# Substitutions in a minibinder against CsrA

The target was the carbon storage regulator CsrA from *Pseudomonas*.

Target sequence: MGYLVKNFSSGQSVSITLAEDADCLELAKRMAGTGIRINTIKAKASNARIGFHAPAGLTPKKHYDDHLREGFLALTRKVDEAICITIQPWADPQAALLSLKREGIWVVFFGPHNGGIKLLIQAPQELLVLREELVR

Starting minibinder: MKEYEKAFKELTEKTEEYIEFMKDFAKNTDNPKKKEYAKLMVGSARKEFKNYVQVLNYHAKKGDYEKFISLAKIMIKDIEEEAKEFFDYAYSQ

Structure prediction before any mutation:
């Protein structure tokens, strides 16, 4: 399992990428199921503590500058709220993993926002990025 | 109109109102940071609505209209909260 729990300042980011030795069959099952969970652990005036919980075969890595381009989703999450990233049930899992290998998933801590934090998420179109309360 | 169709219509209308508010703000503001943020949030809201449609269509295909309506109501509340957050940002600095 790939875990990352770190403090972030505005503009810092995480990439979640496919490991070279990933078991793609098992990873596809995990991504179609529980997927990746991103949660706000603490939110302060200038930084936040954010947890990234990814299946084995995916590697979260912190970066000190952002890499975002167009087409990201911006979500506000208060402490203990989460975002889930899964393979869409109607997507081909092999296509999703190929896109994940090519593009990765990028999450930028935009900053504190309205009593929580604002996260910017860029993920392949085969993946579904939802607030956790909309899952199930 | 069926209940789930009413819920989807309301979700669509709320999303369109939110997007139009942000577009109008971006057009009229002379604050470049707020203008860029508003443009960002227009793009994000469109992507969020696309995701919502995909989730709701999934449940409609399964014939689970109770879940469809339940999720649509949560999505509407989320959009209303996002609109309030944007309004507060637009007029707070």
């Amino acid at each position: 399992m790939g875990y990352l729990v770190k403090n972030f300042s505005s503009g810092q980011s995480v990439s979640i990428t496919l490991a070279e030795d990933a078991d793609c069959l098992e990873l596809a099952k995990r991504m179609a199921g529980t997927g990746i969970r991103i949660n706000t652990i603490k939110a302060k005036a200038s930084n936040a503590r954010i947890g990234f919980h990814a299946p084995a075969g995916l590697t979260p890595k912190k970066h000190y500058d952002d890499h975002l381009r167009e087409g990201f989703l911006a979500l506000t999450r208060k402490v203990d709220e989460a975002i889930c990233i899964t393979i869409q049930p109607w997507a081909d899992p092999q296509a999703a993993l190929l896109s994940l290998k090519r593009e990765g998933i990028w999450v930028v801590f935009f900053g504190p926002h309205n009593g929580g934090i604002k996260l910017l998420i860029q993920a392949p179109q085969e993946l579904l990025v939802l607030r956790e309360e909309l899952v199930r | 109109m069926k209940e789930y169709e009413k819920a989807f219509k309301e979700l669509t209308e709320k999303t369109e109102e939110y997007i139009e508010f942000m577009k109008d703000f971006a057009k009229n503001t002379d604050n470049p940071k707020k203008k860029e943020y508003a443009k960002l949030m227009v793009g994000s809201a469109r992507k969020e609505f696309k995701n919502y449609v995909q989730v709701l269509n999934y449940h409609a295909k399964k014939g689970d209209y109770e879940k469809f309506i339940s999720l649509a109501k949560i999505m509407i509340k989320d959009i209303e909260e996002e609109a309030k957050e944007f309004f507060d940002y637009a007029y707070s600095q």

All structures and binding outcomes here were predicted by computation, and none was measured.

## Lys47Tyr

Lys47, in the binder's second helix, lay against target Leu73. Were the binder to take on tyrosine here, the predicted result would be weaker binding. The ring also reached target Gly71 and Phe72, but binder Gln54 lost its hydrogen bond to target Gln88. The added contact apparently did not pay for accommodating a bulky ring, and the starting design remained the parent sequence.

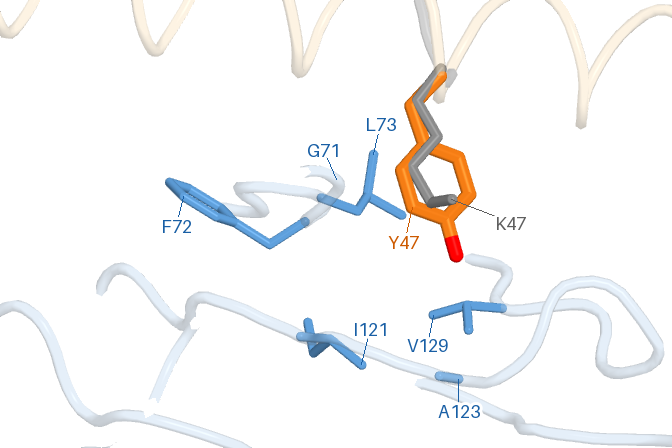
Lys47Tyr near target Gly71, Phe72 and Leu73, with the old side chain gray, the new one orange and target residues blue. In every panel, a dashed line is a polar contact in that particular model; the text counts only contacts that most of the models share.

## Gln54Glu

Further along that helix, Gln54 hydrogen-bonded to target Gln88 and rested on Trp90. The glutamate variant showed a predicted loss of affinity and was dropped. Glu54 only grazed those residues, and binder Lys67 lost a hydrogen bond to target Arg136. A charged group unable to donate hydrogen bonds probably suited this site less than a neutral amide.

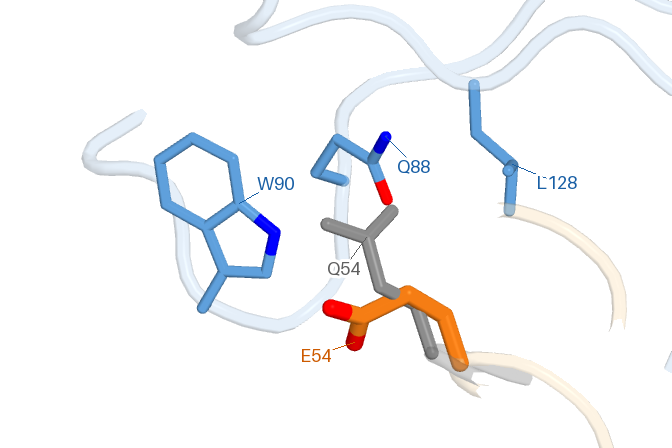
Gln54Glu beside target Gln88 and Trp90.

## Ser44Asp

Ser44, also in the second helix, sat against target Ala74 and hydrogen-bonded to its backbone. Once aspartate was introduced, the binder was predicted to bind far more loosely, and the design was discarded. No reliable bound arrangement emerged. A larger, charged side chain may have been hard to bury so close to the target strand.

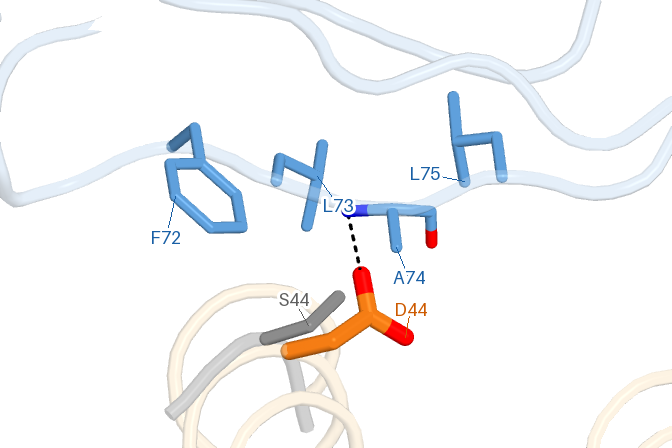
Ser44Asp beside target Leu73, Ala74 and Leu75.

## Lys47Pro, Tyr52His and Leu71Glu

Binder Lys47 touched target Leu73, while Tyr52 and the third helix's Leu71 both met target Leu134. Together these substitutions would cause a large predicted loss of binding, so none was kept. The complex could not be modelled with confidence. Proline can disrupt a helix, and polar residues make poor partners for leucine, but the blame could not be apportioned.

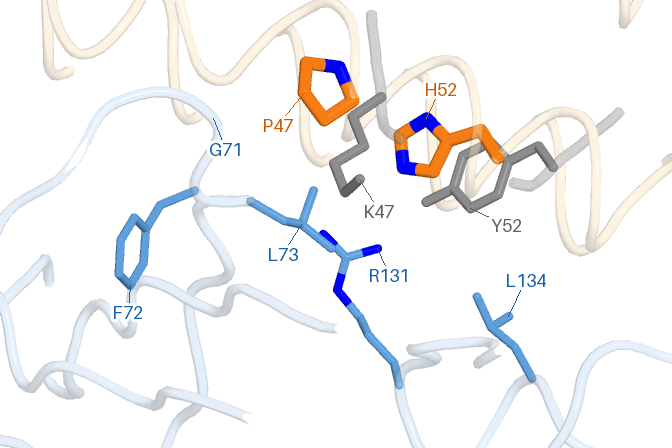
Lys47Pro and Tyr52His with target Leu73, Arg131 and Leu134.

## Glu48Asp, Gln54Glu and Glu85Asp

Binder Glu48 formed a salt bridge with target Arg131, Gln54 met target Gln88 and Trp90, and Glu85 hydrogen-bonded to target Thr76. This variant had lower predicted affinity and was set aside. Asp48 kept its bridge, and Asp85 engaged target His113 and Lys118 instead of Thr76. Glu54 again made little contact and, having been unfavorable alone, might have explained the decline.

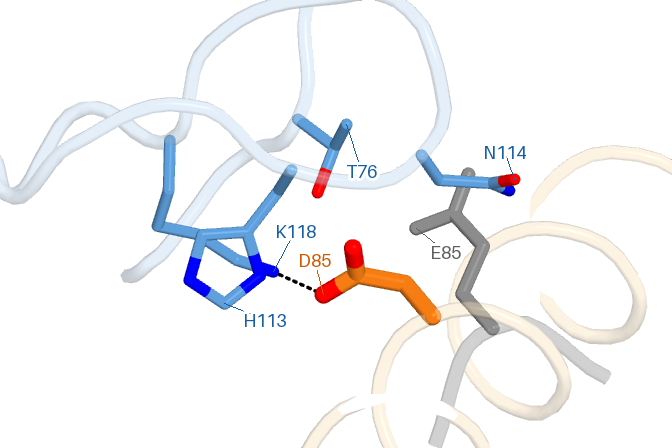
Glu85Asp among target Thr76, His113 and Lys118.

## Lys67Trp

Lys67, in the binder's third helix, hydrogen-bonded to the backbone of target Arg136. With tryptophan in place, the binder was expected to bind about as before, and the parent sequence stood. The ring lay against Arg136, and binder Tyr37 gained a hydrogen bond to target Lys118. These contacts may have offset the lost bond.

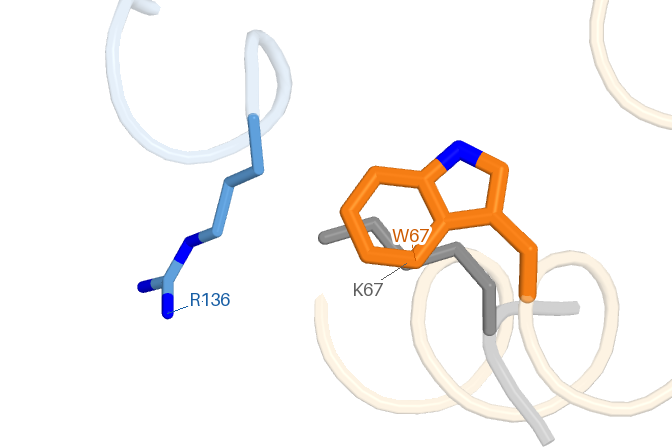
Lys67Trp beside target Arg136.

## Tyr37Asn

Tyr37, in the binder's second helix, packed against target Phe110 and His113 and hydrogen-bonded to the latter. Asparagine here would weaken predicted binding, and it was not retained. Asn37 merely brushed Phe110, suggesting that a short amide could not replace the reach and surface of an aromatic ring.

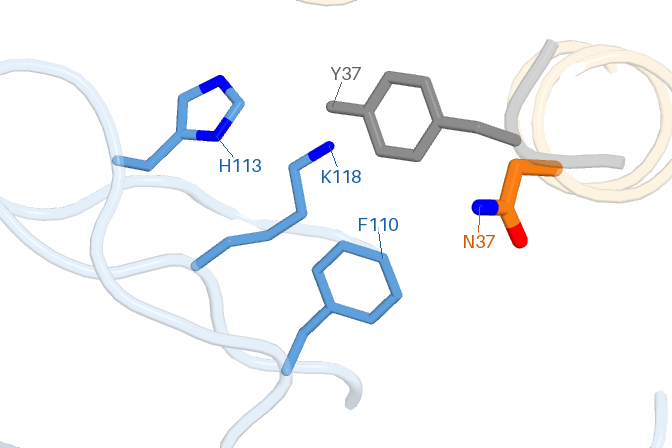
Tyr37Asn near target Phe110 and His113.

## Asp78Tyr

Asp78, in the binder's third helix, touched target Arg131 but lay near the like charge of Glu133. The tyrosine variant showed a large gain in predicted affinity and became the parent sequence. Its ring covered target Arg131, Glu133 and Leu134, with a hydrogen bond to Glu133. The substitution probably both relieved repulsion and buried more nonpolar surface.

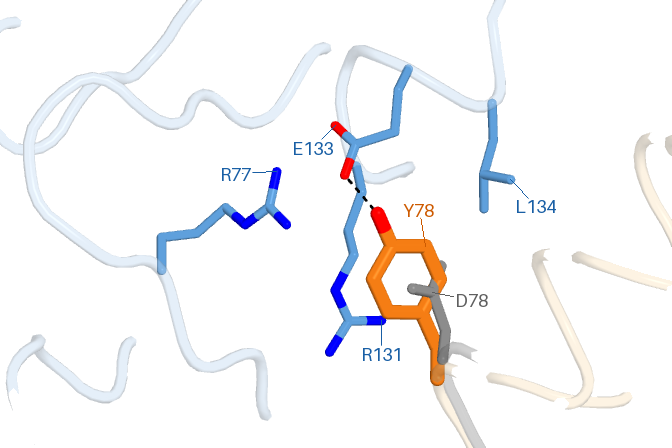
Asp78Tyr against target Arg131, Glu133 and Leu134.

## Glu85Arg

In the new parent sequence, third-helix Glu85 hydrogen-bonded to target Thr76, touched His113 and Asn114, and paired with Lys118. Once its charge was reversed, the modelled binder held the target more loosely, so glutamate stayed. Arg85 still touched Thr76 and His113 but lost the hydrogen bond and salt bridge. Binder Glu82 paired with Lys118 instead, apparently without compensating.

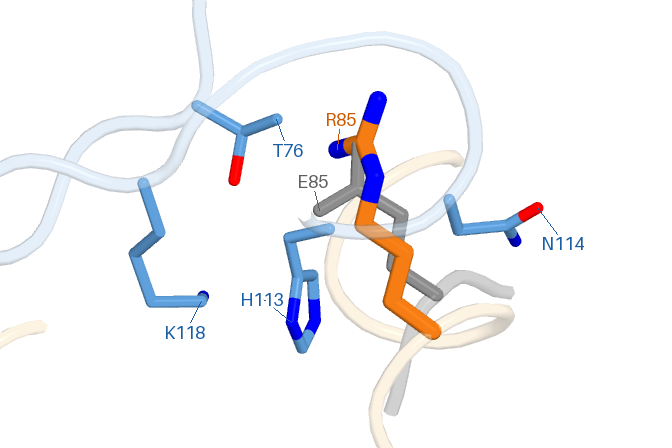
Glu85Arg among target Thr76, His113 and Lys118.

## Glu82Asp

Binder Glu82, a helical turn from Glu85, formed a salt bridge with target Arg131. Shortening it to aspartate would leave predicted binding essentially unchanged, and the parent sequence was kept. The bridge survived, suggesting that either acid could reach the flexible arginine.

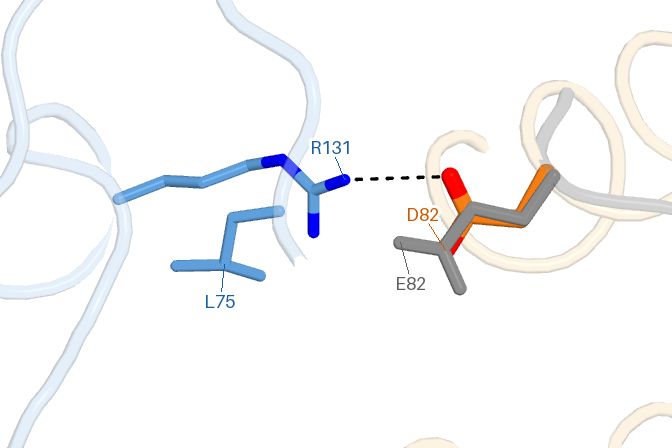
Glu82Asp near target Leu75 and Arg131.

## Lys47Thr, Glu48Leu and Glu85Tyr

Binder Lys47 now lay along target Gly71, Phe72 and Leu73, while Glu48 and Glu85 paired with target Arg131 and Lys118, respectively. The variant's predicted affinity fell steeply, and it was dropped. Thr47 and Leu48 touched only Leu73, and Tyr85 kept its packing but no polar bonds. Losing both salt bridges was a plausible cause, though no substitution was isolated.

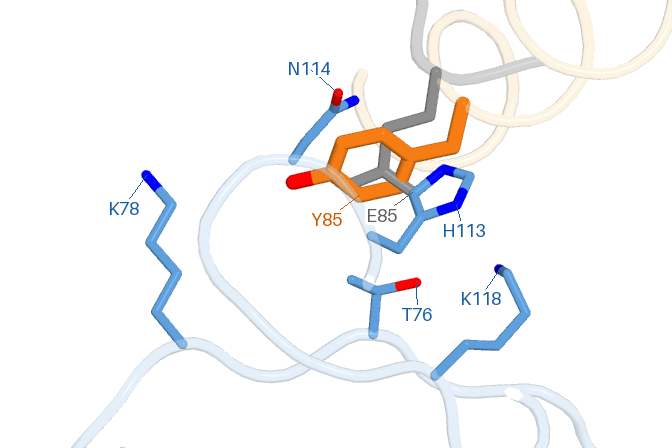
Glu85Tyr among target Thr76, His113, Asn114 and Lys118.

## Leu40Asn, Tyr58Phe and Tyr78Leu

In the binder's second helix, Leu40 touched target Phe72 and Tyr58 touched target Pro89, while binder Tyr78 covered target Arg131, Glu133 and Leu134. With all three replaced, the binder was predicted to bind much as before, and the parent sequence stood. Asn40 and Phe58 kept their partners, and Leu78 gave up only Glu133. A ring at 78 thus seemed dispensable, unless the other substitutions masked a cost.

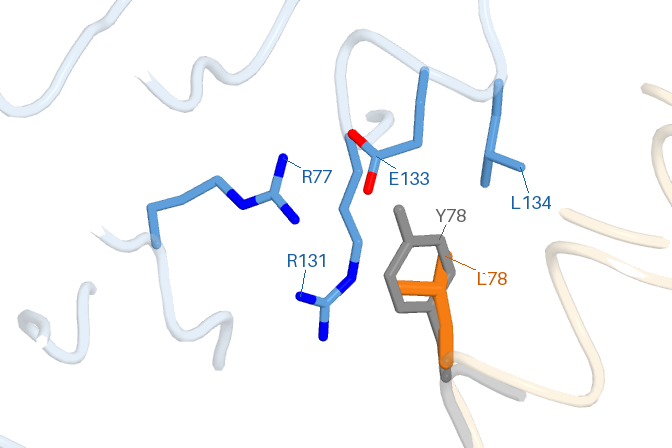
Tyr78Leu against target Arg131, Glu133 and Leu134.

## Tyr78Phe

Binder Tyr78 used its hydroxyl to hydrogen-bond with target Glu133. Were that hydroxyl removed, predicted binding would improve, and this design became the parent sequence. Phe78 still covered target Arg131, Glu133 and Leu134. The hydrogen bond may not have repaid the cost of stripping water from its polar partners.

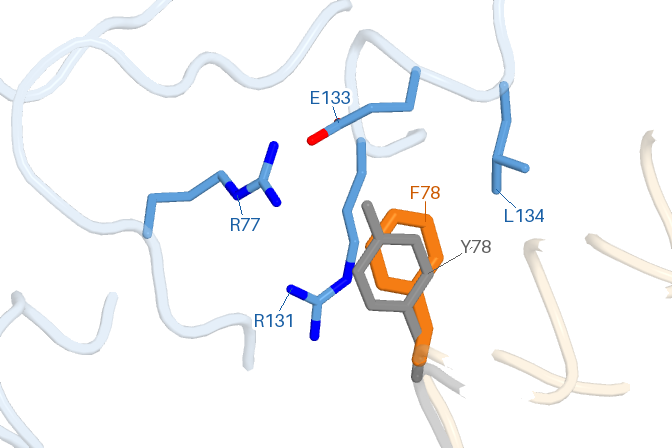
Tyr78Phe against target Arg131, Glu133 and Leu134.

## Ser44Asp, Tyr58Ala and Glu85Lys

Binder Ser44 bonded to the backbone of target Ala74, Tyr58 rested on target Pro89 and Trp90, and Glu85 bonded to target Thr76, His113 and Lys118. This variant showed a large predicted loss of affinity and was discarded. Ala58 had no stable contact, and Lys85 lost the polar bonds. Asp44 kept the backbone bond, so its poor showing alone may have reflected size or charge instead. Any of the three could have contributed.

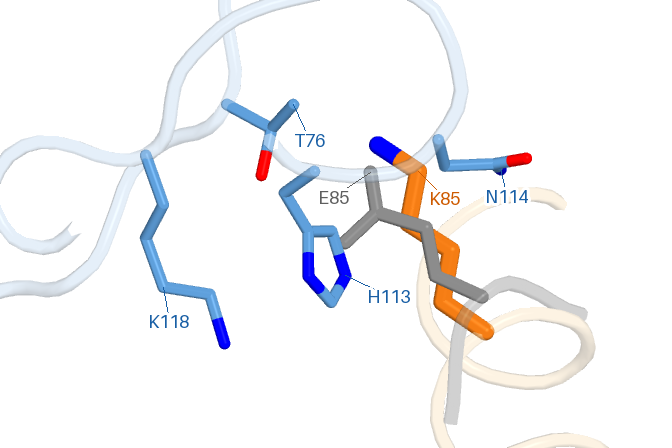
Glu85Lys among target Thr76, Asn114 and Lys118.

## Lys67Arg

In this parent sequence, binder Lys67 scarcely reached target Arg136. With arginine in place, predicted binding stayed about the same, and the substitution was not carried forward. Arg67 bonded to the backbone of Arg136, but binder Tyr52 and Tyr58 lost contact with target Leu130 and Pro89, respectively, perhaps cancelling any benefit.

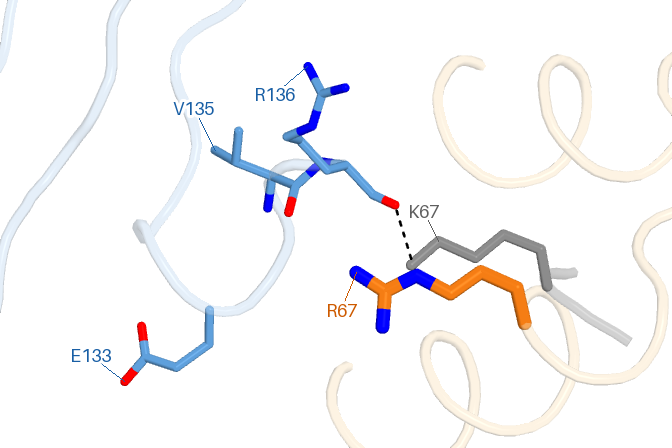
Lys67Arg near target Val135 and Arg136.

## Lys47Ile, Gln54Ser and Lys67Arg

Binder Lys47 touched target Leu73, Gln54 bonded to and rested on target Trp90, and Lys67 grazed target Arg136. Together the substitutions would strengthen predicted binding, and all were kept. Ile47 spanned target Gly71, Phe72 and Leu73, Ser54 bonded to target Gln88, and Arg67 bonded to the backbone of target Val135 and Arg136. Binder Glu48 also regained its bridge to target Arg131. Since Lys67Arg alone had made little difference, the gain probably involved position 47, position 54 or the combination.

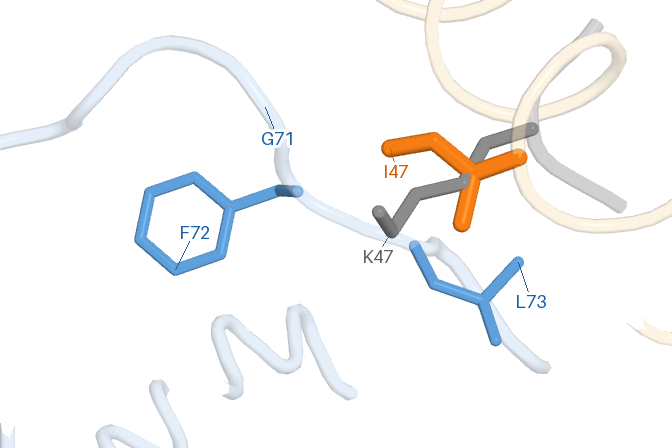
Lys47Ile against target Gly71, Phe72 and Leu73.

## The resulting binder

The best design carried Lys47Ile, Gln54Ser, Lys67Arg and Asp78Phe. It was predicted to bind far better than the starting sequence, with a confidently modelled interface.

Final sequence: MKEYEKAFKELTEKTEEYIEFMKDFAKNTDNPKKKEYAKLMVGSARIEFKNYVSVLNYHAKKGDYERFISLAKIMIKFIEEEAKEFFDYAYSQ

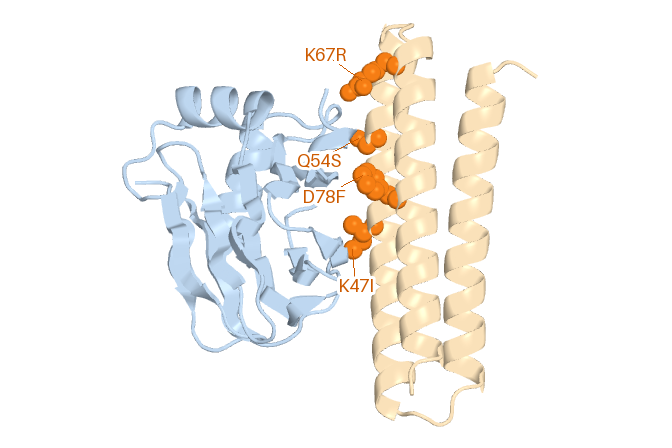
The final complex, with the target pale blue, the binder pale orange and side chains differing from the start as orange spheres.

## What the predictions favored

The clearest preference was for an uncharged, hydrophobic side chain at binder position 78, ideally phenylalanine, over target Arg131, Glu133 and Leu134. Binder Tyr52, Leu71, Ile74 and Met75 also surrounded that leucine. Binder Met41, Asn51 and Val55 lay along the target strands but were never varied.

The predictions also favored a small serine at 44 against target Ala74, tyrosine at 37 against target Phe110, and acids at 48, 82 and 85 facing target Arg131 and Lys118. Isoleucine at 47 and serine at 54 were supported only in combination, while position 67 tolerated lysine, arginine or tryptophan.

The binder residues to avoid, by these predictions, were aspartate at 44 or 78, asparagine at 37, tyrosine at 47, glutamate at 54 and a positive charge at 85.